Nanobody mutations against a bS18 alanine N-acetyltransferase

The starting design was a 116-residue nanobody (VHH) that sat across helical residues and neighbouring strands of its target, [ribosomal protein bS18]-alanine N-acetyltransferase from Alcaligenaceae. All structures and binding effects described here were computed rather than measured.

Target sequence: MIASSIHLRAMTTADFPAVAAIESQVQTHPWTEQNFRDSYLGFHTMMVSEIAQKVVGFQVLMFGPDEAELLLIGVHPTYQQQGIGRQLLIAAEALAQQKQREAMLLEVRVSNTVAQHFYQRLGYEQVGRRKAYYPTLGGVREDALLFRKALAVPLEDH

Starting design: EVQLVESGGGQVETGGSLRLSCQASGSTDAIQYMAWFRQRPGKEREFVATILMKATFSTYGSSVKGRFTISRDNAKSTVYLQMNSLKPEDTAVYYCYARMVTSESWGQGTQVTVSS

Predicted starting complex, target first:
Amino acid sequence: MIASSIHLRAMTTADFPAVAAIESQVQTHPWTEQNFRDSYLGFHTMMVSEIAQKVVGFQVLMFGPDEAELLLIGVHPTYQQQGIGRQLLIAAEALAQQKQREAMLLEVRVSNTVAQHFYQRLGYEQVGRRKAYYPTLGGVREDALLFRKALAVPLEDH
Amino acid sequence: EVQLVESGGGQVETGGSLRLSCQASGSTDAIQYMAWFRQRPGKEREFVATILMKATFSTYGSSVKGRFTISRDNAKSTVYLQMNSLKPEDTAVYYCYARMVTSESWGQGTQVTVSS
Repeated sequence: MIASSIHLRAMTTADFPAVAAIESQVQTHPWTEQNFRDSYLGFHTMMVSEIAQKVVGFQVLMFGPDEAELLLIGVHPTYQQQGIGRQLLIAAEALAQQKQREAMLLEVRVSNTVAQHFYQRLGYEQVGRRKAYYPTLGGVREDALLFRKALAVPLEDH
Repeated sequence: EVQLVESGGGQVETGGSLRLSCQASGSTDAIQYMAWFRQRPGKEREFVATILMKATFSTYGSSVKGRFTISRDNAKSTVYLQMNSLKPEDTAVYYCYARMVTSESWGQGTQVTVSS
């Protein structure tokens, strides 16, 4: 068997079917293949993770002028809890720092306490709440929590 | 806490090669990624290369891509920067960097001088 090291690379258009399939298994309102295509054409930074040359996770990152935003992150259910999400997030933070962004931002459903604890363990802090941000299957919209992690050491005032 | 010590700097002629080393000590298992930055005379500090410590992923600044290679030896808690095809524009102080969850560490820097 091939060693199970995590390999990260840029997403290509050939990855969209696999990425959309993973997304549909982990989200109640998943991005479609067309959404991934639109994001790719919008020059968002998109990565996949591989184990044994199989796509098992992905992330989509947008760069604002001062901060980066993680738009989407997903890991195939069979491969969860193996550090893949952590490495995808660390790679996004490294890329944001490379591009001199001061922070990483992300949003998460108030009901998704597992993801909230994941981000908190990785140094994210809640900085806001957006009412009725996410759709739900029951038709009632759900709040989002806004999380932020500083990536750069502030310049000294001296 | 993590301490970083760079070595391998020096003077080399144009077209030459150098290999920088950065040895980390302390809480090295907490390091998420390590990187090299450089500060050229009269310029701001700029990104050179990054490597993740627990996944296969590296990236490079556009001015060094294809000439520089970042690598790691986790058993020695050491990261390397192999610099080939050196140019006078590569003359700088090179800094090792380490990122942990909520903190970071910088080395004191090592001088690289590329003569014409």

Numbering is sequential along each chain and follows no antibody scheme. In the binder's CDR1, Q32 lay against target I90, while Y33 touched target A94 and hydrogen-bonded to Q97. In CDR2, T56 paired its backbone with target I6 and L8, and binder L52, A55 and F57 covered a largely hydrophobic patch. Framework residue F47 rested on target Q98. In CDR3, Y97 met target Q97, and binder R99, V101 and E104 reached target L122 and the stretch from K149 to V153.

The first mutant combined Y33R and T59S, and on a quick computational pass it seemed to hurt binding badly. Binder Y33 had contacted target A94 and Q97, whereas T59 only grazed target L95 and Q98. The mutant could not be placed reliably on the target. Trading an aromatic ring for a charged side chain was the likelier cause, but the two mutations were not separated.

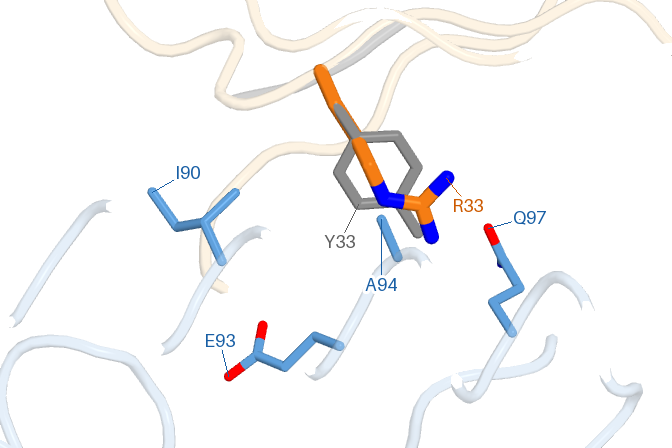
Y33R laid onto the earlier design's pose, with the old side chain gray, the new one orange, and target I90, E93, A94 and Q97 blue. Each close-up shows one of several predicted models, with close polar atoms joined by dashes; a bond that most other predictions lack is treated as absent in the text.

The binder with Y97S was predicted to bind far less avidly than the starting design. Binder Y97 had both leaned on target Q97 and hydrogen-bonded to it, and with serine no dependable binding arrangement emerged. Serine retained a hydroxyl but was probably too short to span the gap.

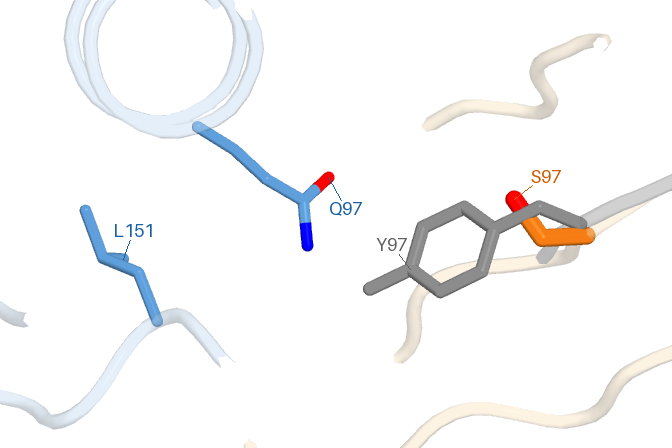
Y97S overlaid on the earlier pose, with target Q97 and L151.

Under F57L, computed affinity fell sharply below that of the starting design. The ring of binder F57 had nestled among target L8, M47, A91 and L95, bridging strand and helix. The mutant's position was uncertain. Leucine is also hydrophobic, so the patch probably needed the larger, flatter surface of phenylalanine.

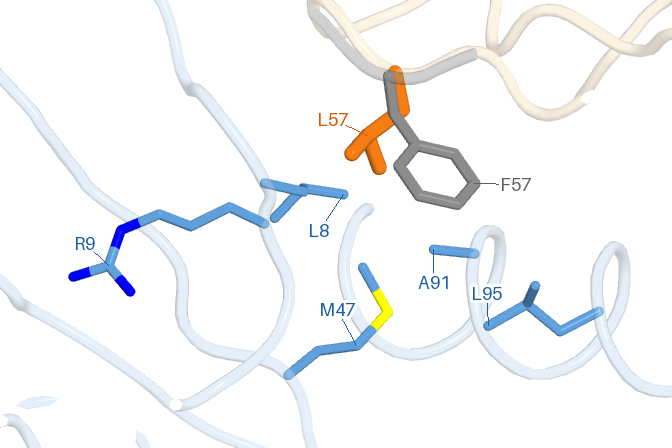
F57L overlaid on the earlier pose, with target L8, M47, A91 and L95.

Modelling T50D suggested much poorer binding than the starting design. Binder T50 had only brushed target A94, yet the mutant gave no trustworthy complex. Aspartate may have placed a charge where the interface shut out water and offered no partner to compensate.

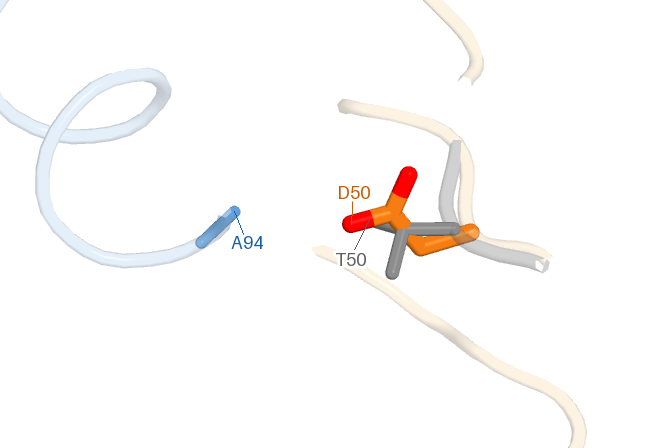
T50D overlaid on the earlier pose, with target A94.

K54R seemed to hurt predicted binding severely, leaving the starting design as the best design so far. Binder K54 had made only glancing contact with target Q87, and the arginine version had no well-defined position. The contacts did not explain so large an effect from a swap that preserved the charge.

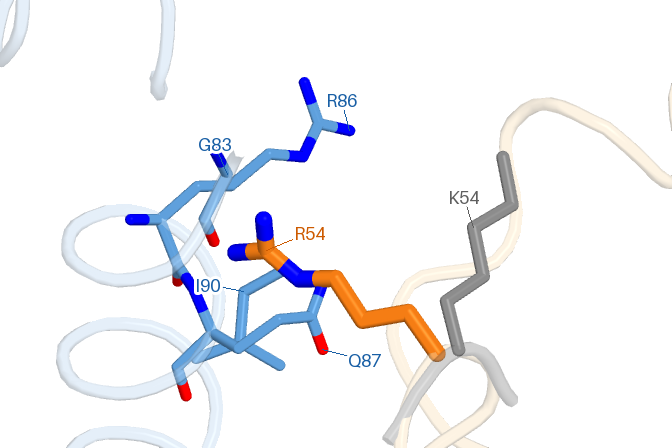
K54R overlaid on the earlier pose, with target G83, R86, Q87 and I90.

The binder with Q32L and E104S was expected to bind much less avidly than the starting design. Binder Q32 had rested on target I90, and binder E104 on target V153. No reliable new contacts could be assigned. Losing the polar amide, losing the long acidic side chain, or both could have been responsible.

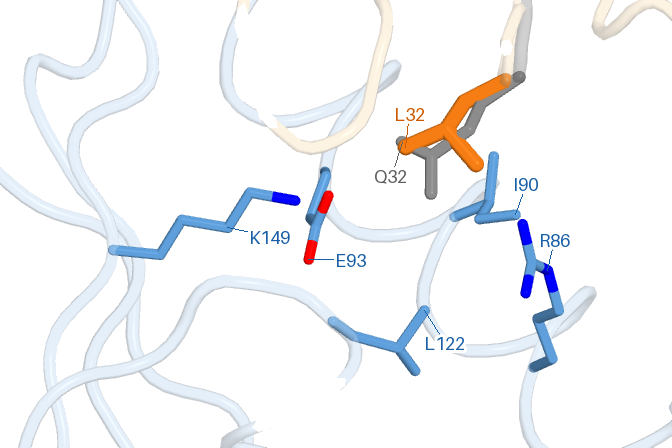
Q32L overlaid on the earlier pose, with target R86, I90, E93, L122 and K149.

Under V101G, predicted affinity held about steady, and the starting design was retained. Glycine gave up the valine's contact with target L122 but kept the backbone hydrogen bond to K149. Elsewhere, binder R99 lost its bond to target A150, while binder Y33 gained packing against target Q97 and binder T59 engaged target L95 and Q98. Either the valine side chain contributed little or these gains offset its loss.

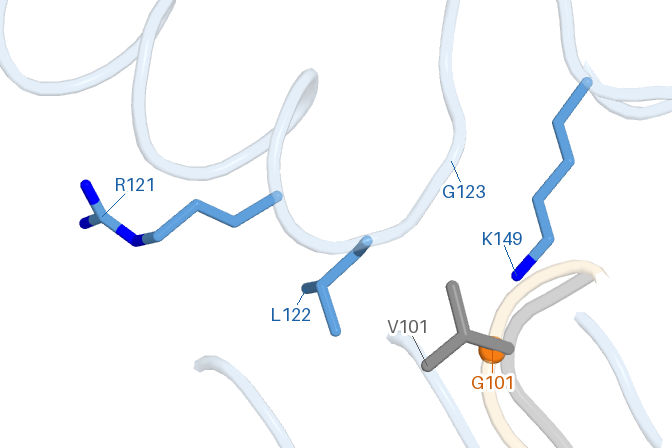
V101G with target R121, L122, G123 and K149.

Modelling K54A suggested better binding, and this mutant became the best design so far. Like lysine, alanine scarcely reached target Q87, so the contact changes lay elsewhere. Binder A55 now touched target L8, Y33 packed against target Q97, and T59 hydrogen-bonded to target Q98, although R99 lost its bond to target A150. Removing a flexible positive side chain in the vicinity of target R86 may have let CDR2 settle more closely.

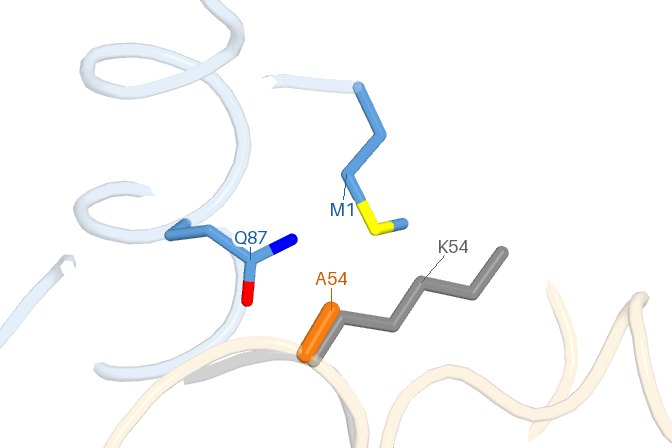
K54A with target M1 and Q87.

L52V, added to the K54A design, seemed to hurt predicted binding and was dropped. Binder L52 had covered target I90 and A91, whereas valine reached only I90. Binder R99 regained its bond to the backbone of target A150, but this apparently did not make up for the reduced coverage of the helix.

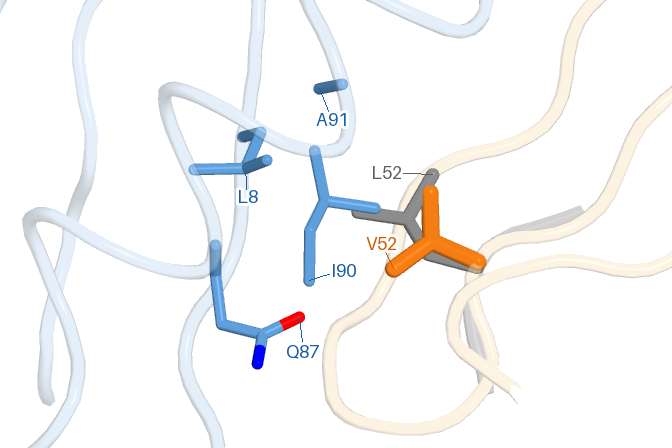
L52V with target L8, Q87, I90 and A91.

The binder with Y33M was predicted to bind about as avidly as the K54A design, and the mutation was not carried forward. Methionine kept the contact with target A94 and added I90, but gave up the tyrosine's packing and hydrogen bond with Q97. Binder Y60 also gained a backbone hydrogen bond to target Q98. The new interactions seemed to balance those lost, suggesting that an aromatic ring was not essential here.

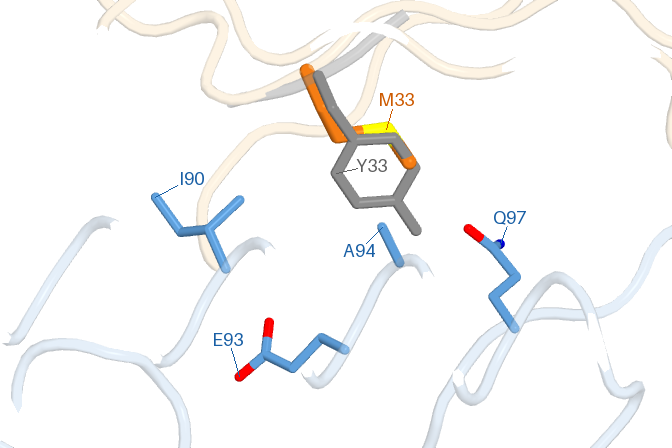
Y33M with target I90, E93, A94 and Q97.

Under A54L and T56I together, computed affinity went up, and both mutations joined the best design so far. Binder I56 kept the backbone hydrogen bonds to target I6 and L8 and the contact with H7, and it added packing against S5. Binder L54 only skimmed target I6 and Q87. Isoleucine, like threonine, is beta-branched and suits strand pairing, and its extra nonpolar surface may have helped. Neither mutation was tested alone, so the gain belonged to the pair.

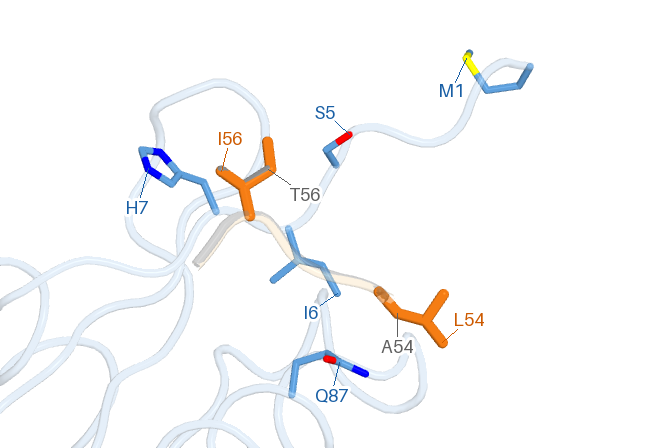
T56I and A54L with target M1, S5, I6, H7 and Q87.

Modelling I56S with R99F suggested far poorer binding than the best design so far. Binder I56 had anchored the strand pairing, while R99 by then made only faint contact with target K149 through A152. The mutant could not be positioned with confidence. Serine may have loosened the pairing by removing branching and packing, but the bulky phenylalanine in CDR3 could also have been at fault.

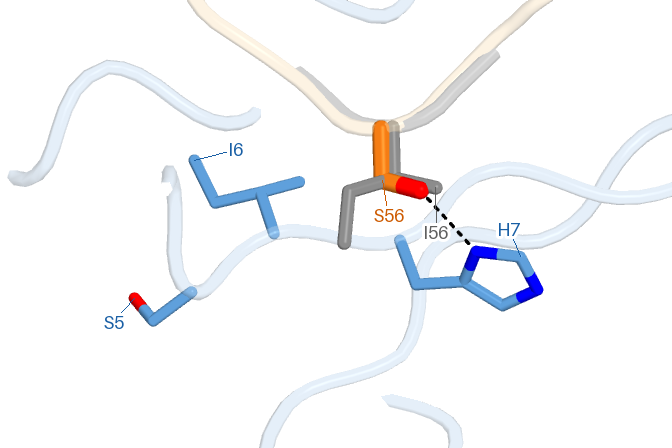
I56S with target S5, I6 and H7.

L54R seemed to hurt predicted binding greatly, so leucine stayed. Where leucine had hardly met the target, binder R54 made a backbone hydrogen bond to target Q87. Binder F37 and R45 picked up contacts with target Q97 and P154, respectively, but A55 lost target L8. The added contacts did not account for the outcome. Taken with K54R and K54A, it suggested that a long positive side chain suited this position poorly.

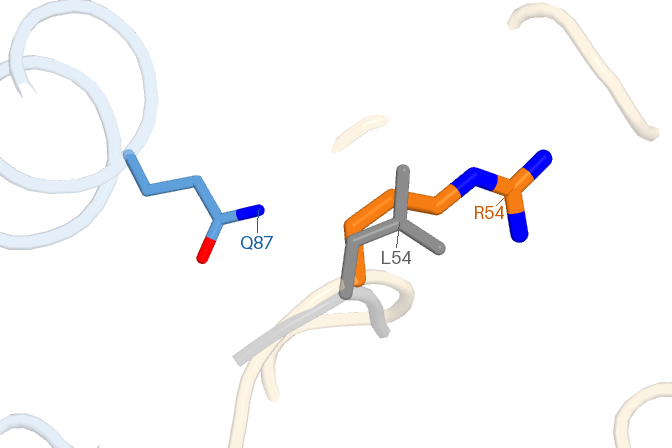
L54R with target Q87.

The binder with Q32E was expected to bind more avidly than the best design so far, and it took that place, still carrying L54 and I56. Glutamate preserved the glutamine's packing against target I90 and added a salt bridge to R86. The two side chains are nearly the same shape, so the new charge pairing probably explained the gain, outweighing any repulsion from nearby target E93.

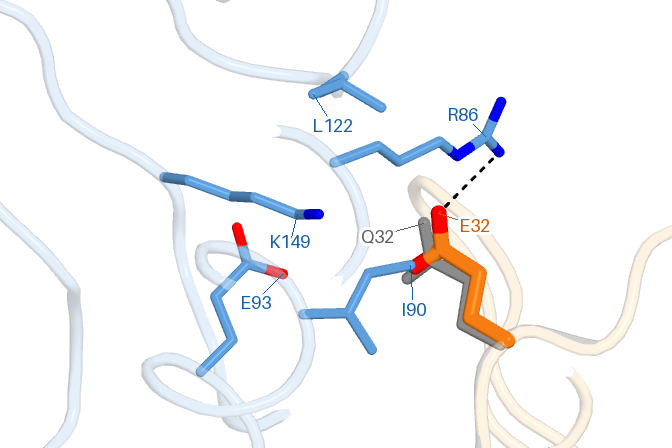
Q32E with target R86, I90, E93, L122 and K149.

Under E32S and E104D, predicted affinity dropped steeply, and neither mutation was kept. Binder S32 still touched target I90 but lost the salt bridge to R86. The shorter binder D104 lost target V153 and only brushed A152. New packing of binder Y33 against target Q97, and of binder Y97 against target A152, did not compensate. The lost salt bridge probably mattered, though its share could not be separated from that of E104D.

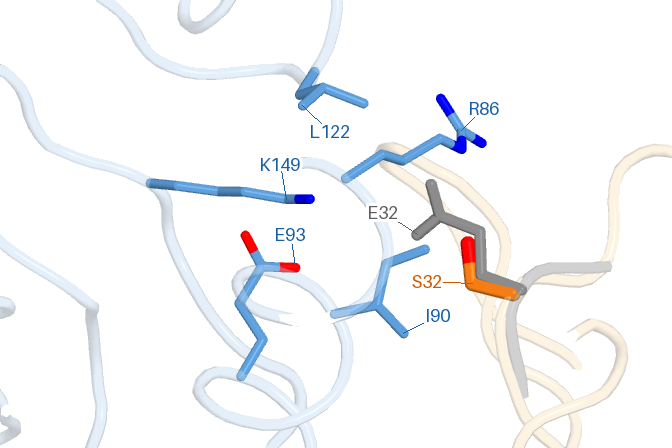
E32S with target R86, I90, E93, L122 and K149.

Modelling T59I with Y97H suggested essentially unchanged binding, and the best design so far stood. Binder I59 exchanged the threonine's hydrogen bond to target Q98 for packing against A94, L95 and Q98. Binder H97 lost the tyrosine's hydrogen bond and most of its contact with target Q97. A gain at one position may have cancelled a loss at the other, or both effects may have been small.

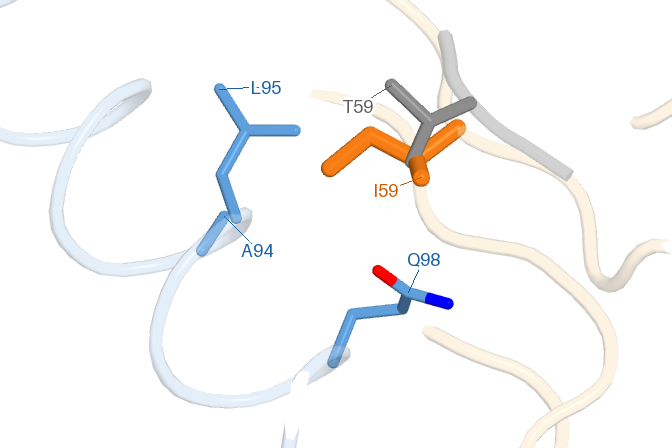
T59I with target A94, L95 and Q98.

The best design overall differed from the start by Q32E, K54L and T56I. It was predicted to bind far better than the starting design, with a confidently modelled interface.

Final design: EVQLVESGGGQVETGGSLRLSCQASGSTDAIEYMAWFRQRPGKEREFVATILMLAIFSTYGSSVKGRFTISRDNAKSTVYLQMNSLKPEDTAVYYCYARMVTSESWGQGTQVTVSS

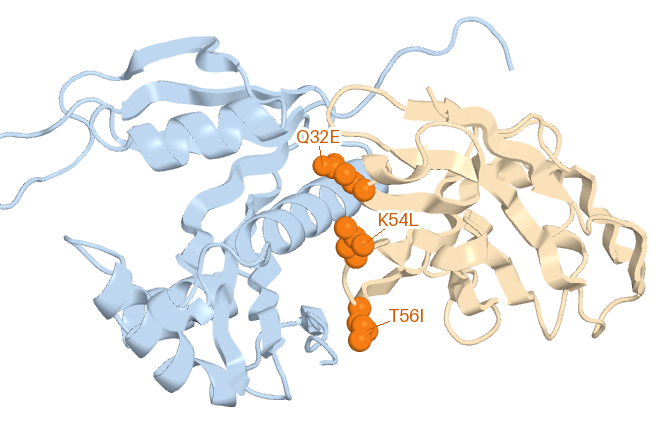
The final complex, with the target pale blue, the binder pale orange, and side chains that differ from the start as orange spheres.

For this target, the predictions favored a CDR2 that paired its backbone with target I6 and L8 and covered the adjoining hydrophobic patch. That meant phenylalanine at binder position 57, leucine at 52 to span target I90 and A91, and a beta-branched residue at 56, with isoleucine doing best alongside L54. Position 54 did better with uncharged alanine or leucine. Along the helix, the predictions favored glutamate at binder position 32 to meet target R86, and a ring at binder position 97, with tyrosine making the fullest contact with target Q97. Binder position 33 accepted tyrosine or methionine, and 101 tolerated glycine with its backbone bond intact.

The predictions argued against arginine at binder position 54, aspartate at 50, and the smaller side chains of L52V, F57L and Y97S. Y33R, T59S, R99F, serine at 56, leucine or serine at 32, and shortening of E104 also called for caution, although each appeared only in a double mutant.